The target is an MBL fold metallo-hydrolase from Bacillaceae, possibly a single domain of it: DLTPIHTPGHSPGHVVYYHEKDRVLIGGDLFMSKKGQLKRPIAMFTANMEEAVESAGIVKELKPKVVSICHGCDVEEPHKQIDKYLAQFSLNYNIF

The starting design is a 68-residue minibinder: PPLTRSQYQFIIKRIEEKGQPDYAEIYRRAMELADRGIDAEPLIHKNAGSFPDSVWEALLEVQEELLN

The predicted pose of the binder on its target:
């Protein structure tokens, strides 16, 4: 009952899992988080940051109730902040 | 891209501030390899599976401070 979704960037083969019934996105290493805010994955462990930020757009399409994050607290209704996240980090990743 | 010496120093200090000197030492050893032109990524990746939450927090904080 988990739908795998290919979300490359952190690694070429990175996958998240969506539980449609409960609307939970098991986000793995797609994001870090702090104080309820989505953050980019750690650059030193991320193969392609541009691709990882682009892959995060799946949150905009799915609008999950919550995204679980491997190394951070869960973030509720992440779609509410995803446009800001994408705008902020699409601009900034060119600095790397 | 490889971490710079300055980035290593910020990471080491932050990990020490989180009370994790053993993990800071991993980054200090990595910095020493990088100073010599030796790829430090294998040392860091080998140990990353055991990093406690406070080390991950330290890494995020440094990334936020250097990139924002």
């Amino acid at each position: 009952d988990l739908t795998p979704i290919h979300t490359p960037g952190h690694s070429p083969g990175h996958v998240v899992y969506y539980h449609e019934k409960d609307r939970v996105l098991i986000g793995g290493d797609l994001f870090m988080s702090k104080k309820g805010q989505l953050k980019r994955p750690i650059a030193m462990f991320t193969a392609n940051m541009e691709e990882a930020v682009e892959s995060a757009g799946i949150v905009k399409e799915l609008k999950p109730k919550v995204v679980s994050i491997c190394h951070g607290c869960d973030v509720e209704e992440p779609h509410k902040q995803i446009d800001k996240y994408l705008a902020q980090f699409s601009l900034n990743y060119n600095i790397f | 891209p490889p971490l710079t010496r300055s980035q290593y120093q910020f990471i080491i200090k932050r990990i020490e501030e989180k009370g994790q000197p053993d993990y800071a030492e991993i980054y200090r050893r990595a910095m020493e390899l990088a100073d010599r032109g030796i790829d430090a990524e294998p040392l860091i990746h080998k140990n990353a599976g055991s990093f406690p939450d406070s080390v991950w927090e330290a890494l995020l904080e440094v990334q936020e401070e250097l990139l924002n």

The site centres on a target loop carrying the hydrophobic side chains of Ile42, Met44 and Phe45, with Met32, Lys34 and Lys39 on nearby strands. Helix 3 of the binder lays Ile44, His45 and Ala48 against target Phe45. Helix 4 gathers Trp56, Leu59, Leu60 and Gln63 around target Ile42, while its Glu61 and Glu64 pair with target Lys34 and Lys39, respectively. All structures and effects on binding described here are computed estimates, presumably reasonable but not measured.

## Variant 1: p.Ile11Thr and p.Leu59Tyr

The starting design is the first baseline. Its Ile11, in helix 1, grazes target Met44, and its Leu59 rests on target Ile42. The edits are predicted to weaken binding greatly and are dropped. No reliable bound arrangement emerges. Tyrosine may be too bulky beside target Ile42, although the polar threonine could also contribute.

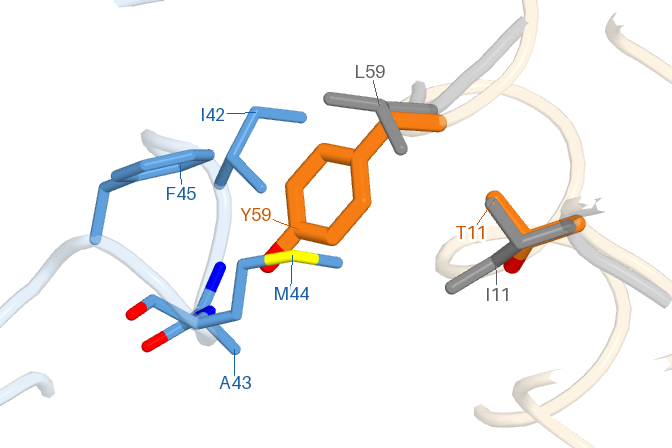
Edits p.Leu59Tyr and p.Ile11Thr are overlaid on the earlier pose, with old side chains gray, new ones orange, and target Ile42, Ala43, Met44 and Phe45 blue. The close-ups each come from a single predicted structure, whose polar contacts are dashed; the description keeps to bonds found in a majority of the models.

## Variant 2: p.Leu59Tyr and p.Leu60Trp

Both binder leucines contact target Ile42, and Leu60 also reaches target Met32 and Lys39. Predicted binding is sharply reduced, and the baseline stands. The binder cannot be placed with confidence, perhaps because two large rings crowd a surface fitted to leucines.

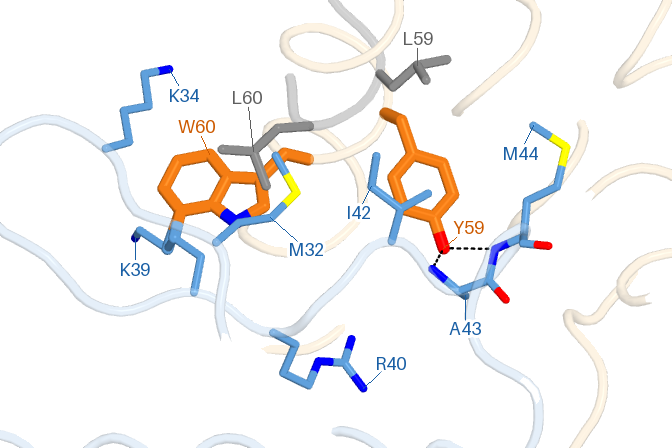
Edits p.Leu60Trp and p.Leu59Tyr appear with target Met32, Lys39 and Ile42.

## Variant 3: p.Phe51Leu and p.Leu60Ile

Phe51, in a binder loop, brushes target Phe45, while binder Leu60 spans target Met32, Lys39 and Ile42. The pair is predicted to be damaging and is discarded. Leu51 has no stable contact and Ile60 misses target Ile42, although binder Trp56 gains target Met32. Less coverage of the hydrophobic loop is a plausible cause.

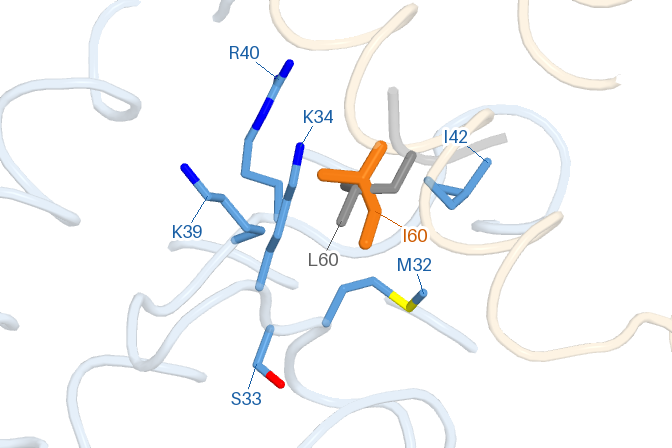
Edit p.Leu60Ile is shown near target Met32, Lys39 and Ile42.

## Variant 4: p.Phe51Trp and p.Leu60Lys

These edits enlarge the binder ring that skims target Phe45 and put a charge in place of the leucine against target Met32, Lys39 and Ile42. They are predicted to weaken binding severely and are not kept. The docking becomes uncertain. Lys60 might be repelled by the target's lysines, and tryptophan might fit poorly.

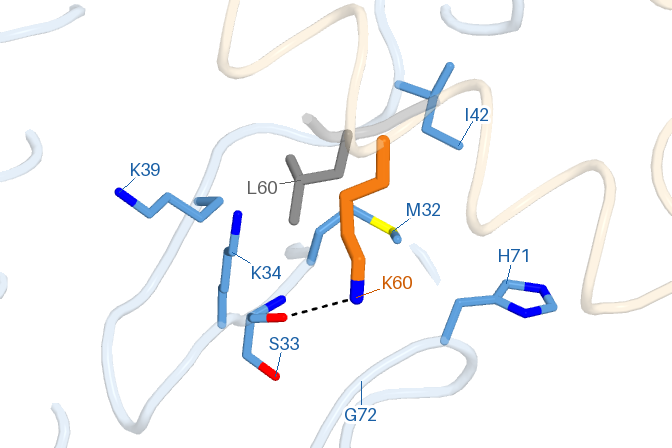
Edit p.Leu60Lys is drawn with target Met32, Lys34, Lys39 and Ile42.

## Variant 5: p.Pro1Ser and p.Gln7Asn

Neither Pro1, at the binder's amino terminus, nor Gln7, in helix 1, touches the target consistently. Predicted binding is improved, and both edits enter the baseline. The new residues also lack lasting contacts here, so the interface does not explain the gain.

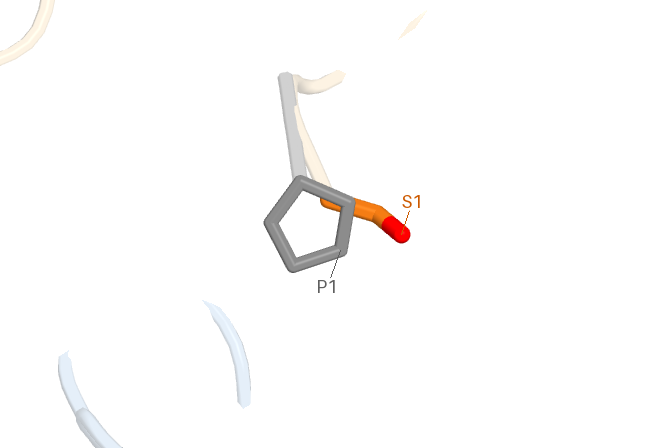
Edit p.Pro1Ser is shown with no target residue near enough to draw.

## Variant 6: p.Ala48Val and p.Glu64Lys

Binder Ala48 lies against target Phe45, and binder Glu64 forms a salt bridge with target Lys39. This combination is predicted to be highly damaging and is set aside. No dependable complex is modelled. Charge reversal could turn attraction into repulsion, and valine could crowd the target's ring.

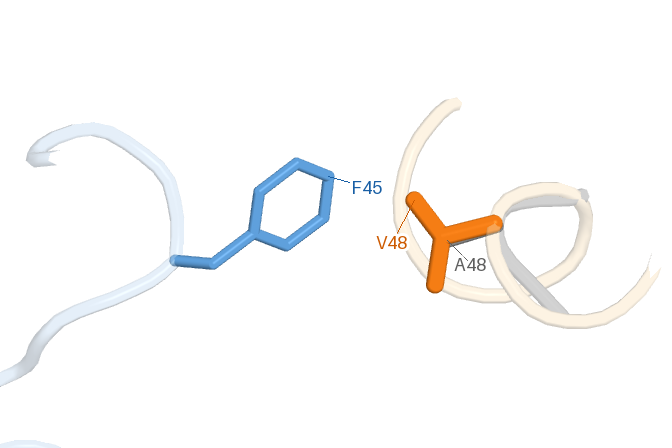
Edit p.Ala48Val is superimposed on the earlier pose beside target Phe45.

## Variant 7: p.Leu59Ile and p.Leu67Arg

In the baseline's helix 4, Leu59 contacts target Ile42 and Leu67 only just reaches target Arg40. Predicted binding is greatly reduced, so both leucines stay. The binder's position is unresolved. Isoleucine's branch near the backbone may disturb packing, or the two arginines may repel each other.

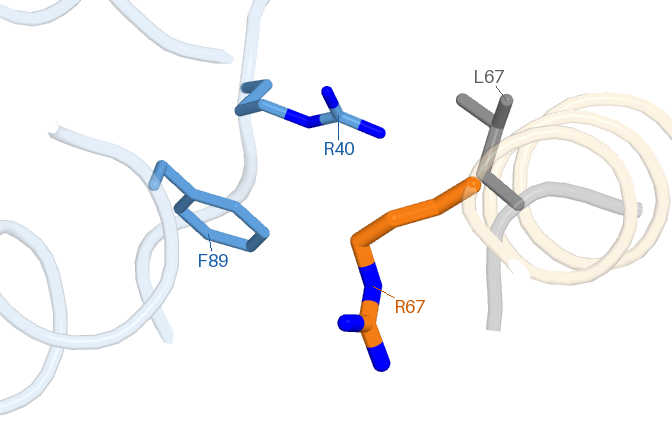
Edit p.Leu67Arg appears with target Arg40 and Phe89.

## Variant 8: p.Ile44Leu and p.Leu60Tyr

Binder Ile44 covers target Met44 and Phe45, while binder Leu60 meets target Met32, Lys39 and Ile42. The edits are predicted to weaken binding substantially and are dropped. No trustworthy geometry results. A poor fit at position 60 would agree with earlier variants, but Leu44 may share the blame.

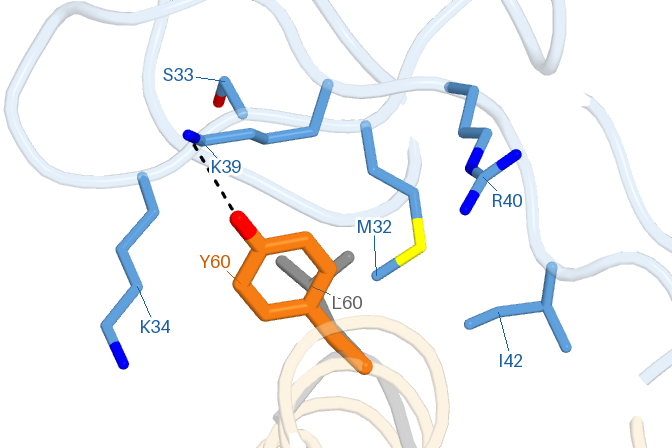
Edit p.Leu60Tyr is shown among target Met32, Lys39 and Ile42.

## Variant 9: p.Phe10Leu and p.Gln20Glu

Binder Phe10, in helix 1, and Gln20, in a loop, have no regular target partners. Predicted binding is essentially unchanged, and the baseline stands. Neither replacement engages the target, which probably explains why the smaller side chain and added charge matter little.

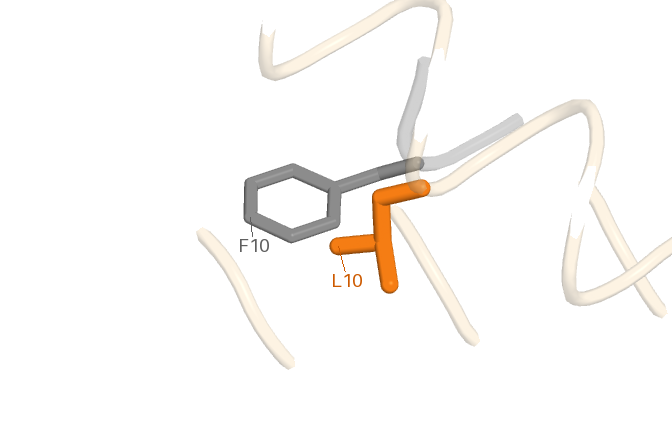
Edit p.Phe10Leu is shown with no target residue in drawing range.

## Variant 10: p.Tyr27Trp and p.Glu64Asp

Binder Tyr27, in helix 2, lightly touches target Phe45, and binder Glu64 pairs with target Lys39. The edits are predicted to be tolerated, without a gain, and are not adopted. Trp27 rests on target Met44, and Asp64 preserves the salt bridge. Charge may therefore matter more than length at position 64.

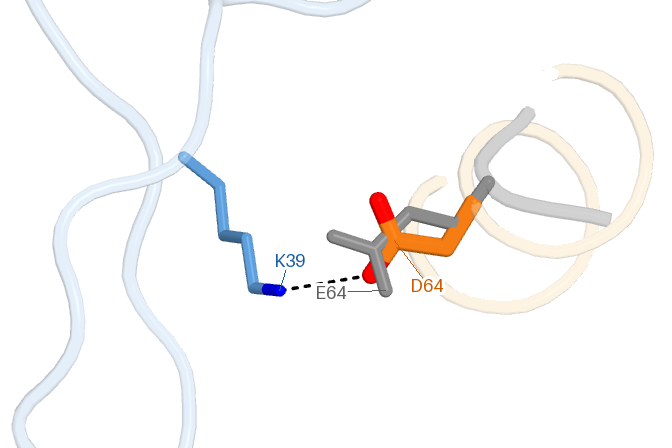
Edit p.Glu64Asp is drawn beside target Lys39.

## Variant 11: p.Ile38Leu and p.Phe51Tyr

Both positions lie in binder loops, where Ile38 has no persistent target contact and Phe51 grazes target Phe45. Together the edits are predicted to strengthen binding, and they join the baseline. Tyr51 now sits against target Phe45, while Leu38 remains unengaged. Elsewhere, binder Leu66 gains target Phe96 and binder Ile44 loses target Met44. Closer aromatic packing may help, though neither edit is tested alone.

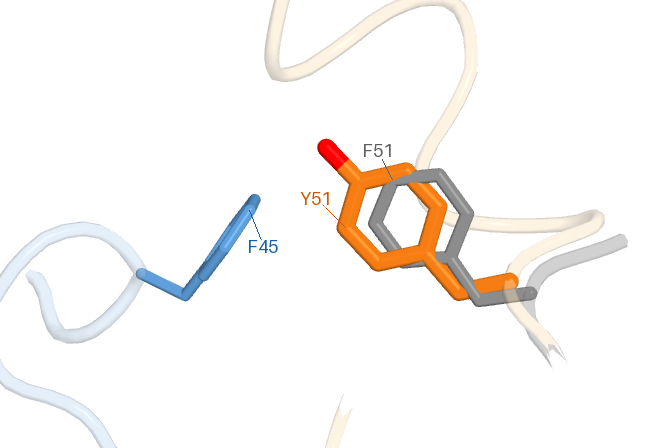
Edit p.Phe51Tyr appears next to target Phe45.

## Variant 12: p.Leu3Pro and p.Tyr27Phe

Leu3, in the binder's opening loop, contacts target Met44 and Phe96, and binder Tyr27 skims target Met44 and Phe45. Predicted binding is about the same, so the baseline holds. Pro3 keeps both partners and Phe27 settles on target Met44, suggesting comparable hydrophobic coverage.

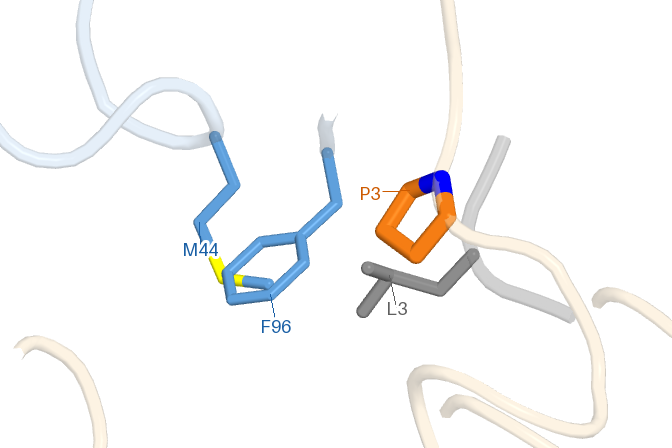
Edit p.Leu3Pro is shown with target Met44 and Phe96.

## Variant 13: p.Leu3Tyr and p.Tyr51Leu

Binder Leu3 touches target Met44 and Phe96, and binder Tyr51 leans on target Phe45. Predicted binding is reduced, and neither edit is kept. Tyr3 contacts target Met44 and hydrogen-bonds to its backbone but leaves target Phe96, while Leu51 scarcely reaches target Phe45. Binder Ile44 regains target Met44, but binder Ile11 and Leu67 lose target Phe96 and Ile95, respectively. The lost packing seems to outweigh the gains.

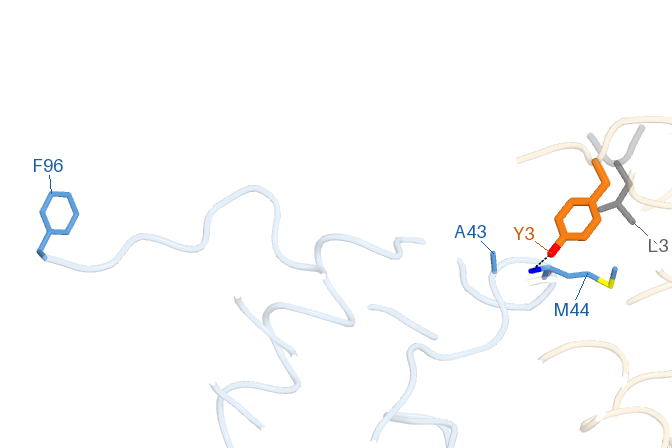
Edit p.Leu3Tyr is drawn with target Ala43, Met44 and Phe96.

## Variant 14: p.Ile11Leu and p.Leu67Phe

Binder Ile11 meets target Phe96, and binder Leu67 lies against target Arg40, Asn92 and Ile95. The pair is predicted to be roughly neutral and is not carried forward. Leu11 adds target Met44 and binder Leu59 adds target Phe45, whereas Phe67 retains only target Ile95. These shifts may offset each other.

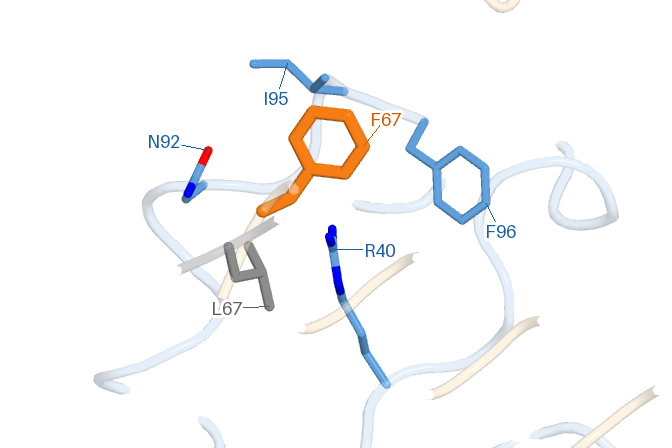
Edit p.Leu67Phe appears with target Arg40, Asn92, Ile95 and Phe96.

## Variant 15: p.Tyr51Phe and p.Gln63Lys

Binder Tyr51 contacts target Phe45. Binder Gln63 hydrogen-bonds to the backbone of target Pro41 and Ala43 and touches target Ile42 and Phe96. The edits are predicted to be severely damaging and are rejected. No credible placement is found. Because earlier baselines accommodate Phe51, suspicion falls on Lys63, which cannot both donate and accept hydrogen bonds as glutamine's amide does.

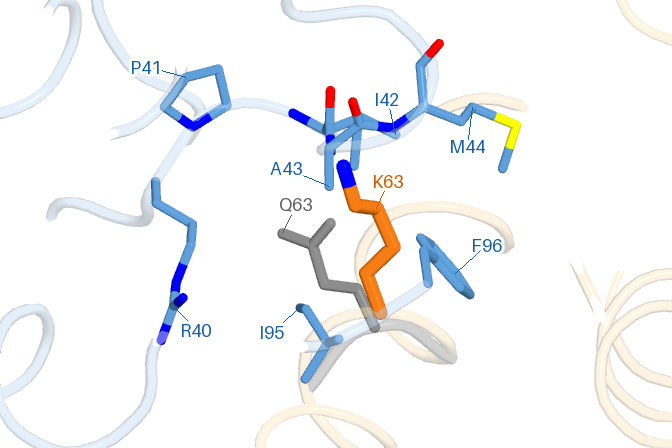
Edit p.Gln63Lys is laid onto the earlier pose near target Pro41, Ile42, Ala43 and Phe96.

## Variant 16: p.Tyr51Met and p.Leu67Val

Binder Tyr51 adjoins target Phe45, and binder Leu67 reaches target Arg40, Asn92 and Ile95. Predicted binding is effectively unchanged, and the baseline remains. Met51 maintains contact with target Phe45, Val67 keeps only target Ile95, and binder Leu59 gains target Met44. Methionine's reach apparently lets it stand in for a ring.

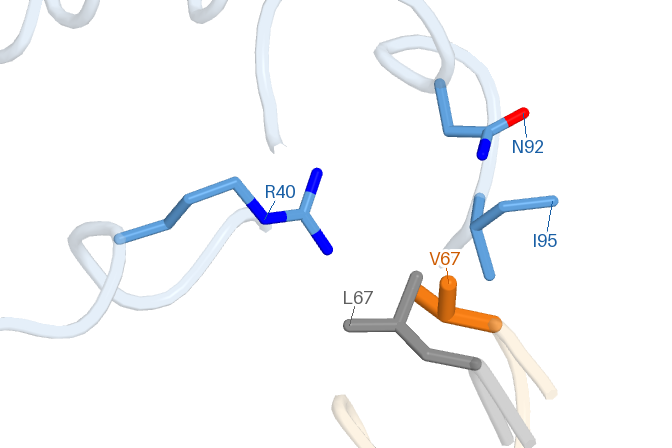
Edit p.Leu67Val is shown with target Arg40, Asn92 and Ile95.

## Variant 17: p.Leu3Pro and p.Glu41Leu

Binder Leu3 rests on target Met44 and Phe96, while Glu41, in binder helix 3, has no stable target partner. The combination is predicted to be advantageous and becomes the baseline. Pro3 keeps only target Phe96, Leu41 brushes target Met44, and binder Ile44 regains that methionine. Since Pro3 brings no gain when paired with Phe27 in variant 12, a less polar setting for target Met44 may be responsible, but Leu41 is not tested alone.

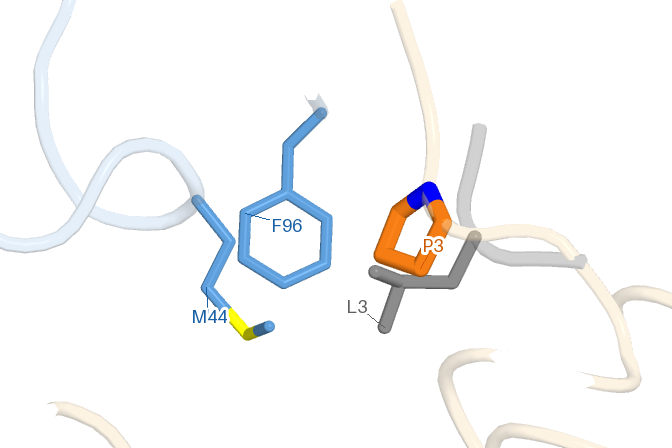
Edit p.Leu3Pro is drawn alongside target Met44 and Phe96.

## Variant 18: p.Pro42Leu and p.His45Leu

In binder helix 3, Pro42 makes no consistent target contact, whereas His45 touches target Phe45 and hydrogen-bonds to the backbone of target Met44. The edits are predicted to weaken binding greatly and are dropped. Leu45 still meets target Phe45 but cannot form the hydrogen bond, and Leu42 gains no partner. The missing bond is a likely cause, although replacing proline could also alter the helix.

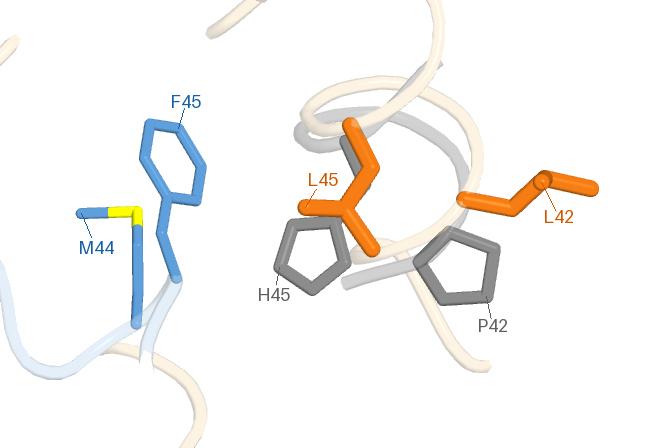
Edits p.His45Leu and p.Pro42Leu appear with target Met44 and Phe45.

## Variant 19: p.Leu60Tyr and p.Leu67Val

Binder Leu60 contacts target Met32, Lys39 and Ile42, and binder Leu67 contacts target Arg40 and Ile95. Predicted binding is steeply reduced, so the baseline stands. Tyr60 hydrogen-bonds to target Lys39 but loses target Met32, and Val67 holds only target Ile95. Binder Glu64 moves its salt bridge from target Lys39 to Arg40, and binder Leu59 leaves target Ile42. As Val67 is tolerated in variant 16, the bulky tyrosine probably causes this rearrangement.

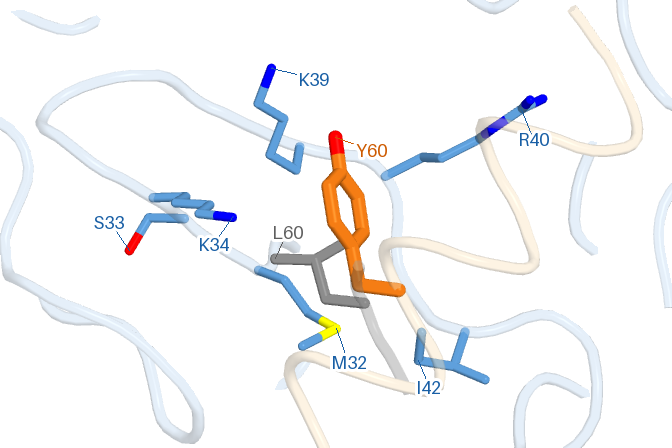
Edit p.Leu60Tyr is shown with target Met32, Lys39, Arg40 and Ile42.

## The resulting design

The best design overall has this sequence: SPPTRSNYQFIIKRIEEKGQPDYAEIYRRAMELADRGLDALPLIHKNAGSYPDSVWEALLEVQEELLN

It carries p.Pro1Ser, p.Leu3Pro, p.Gln7Asn, p.Ile38Leu, p.Glu41Leu and p.Phe51Tyr. Predicted binding is greatly improved over the start, and the interface is modelled with confidence.

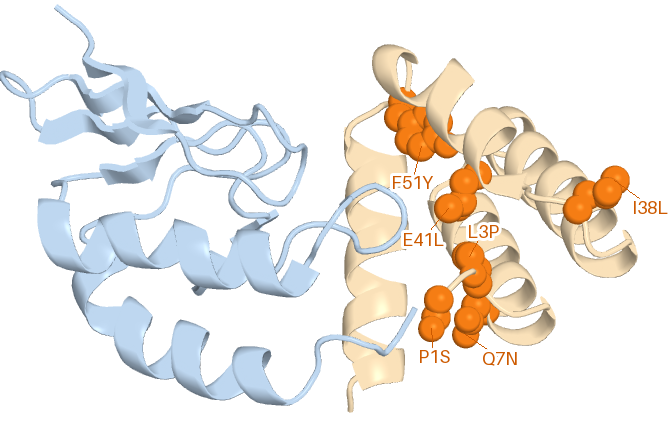
The whole final complex shows the target in pale blue and the binder in pale orange, with side chains that differ from the start as orange spheres.

## What the target wants

The predictions favor close hydrophobic coverage of the target loop. Binder Ile44, His45, Ala48, Tyr51 and Trp56 surround target Phe45, binder Tyr27 and Ile44 cover target Met44, and binder Trp56, Leu59 and Leu60 enclose target Ile42. They also favor keeping the polar anchors: binder His45 and Gln63 for the loop's backbone, and an acid at position 64 for target Lys39. Binder Trp56 also hydrogen-bonds to target His71 and binder Glu61 pairs with target Lys34, though neither is varied.

The rim appears more permissive. Binder Pro3, Asn7 and Leu66 meet target Phe96, position 27 accepts other aromatic rings, position 51 accepts methionine, and position 67 accepts other hydrophobic side chains beside target Ile95.

The predictions disfavor replacing binder Leu59 or Leu60, enlarging Ala48, putting leucine at 51, removing the backbone hydrogen bonds, or adding positive charge to the contact face of helix 4. Because the edits come in pairs, each of these preferences remains an inference.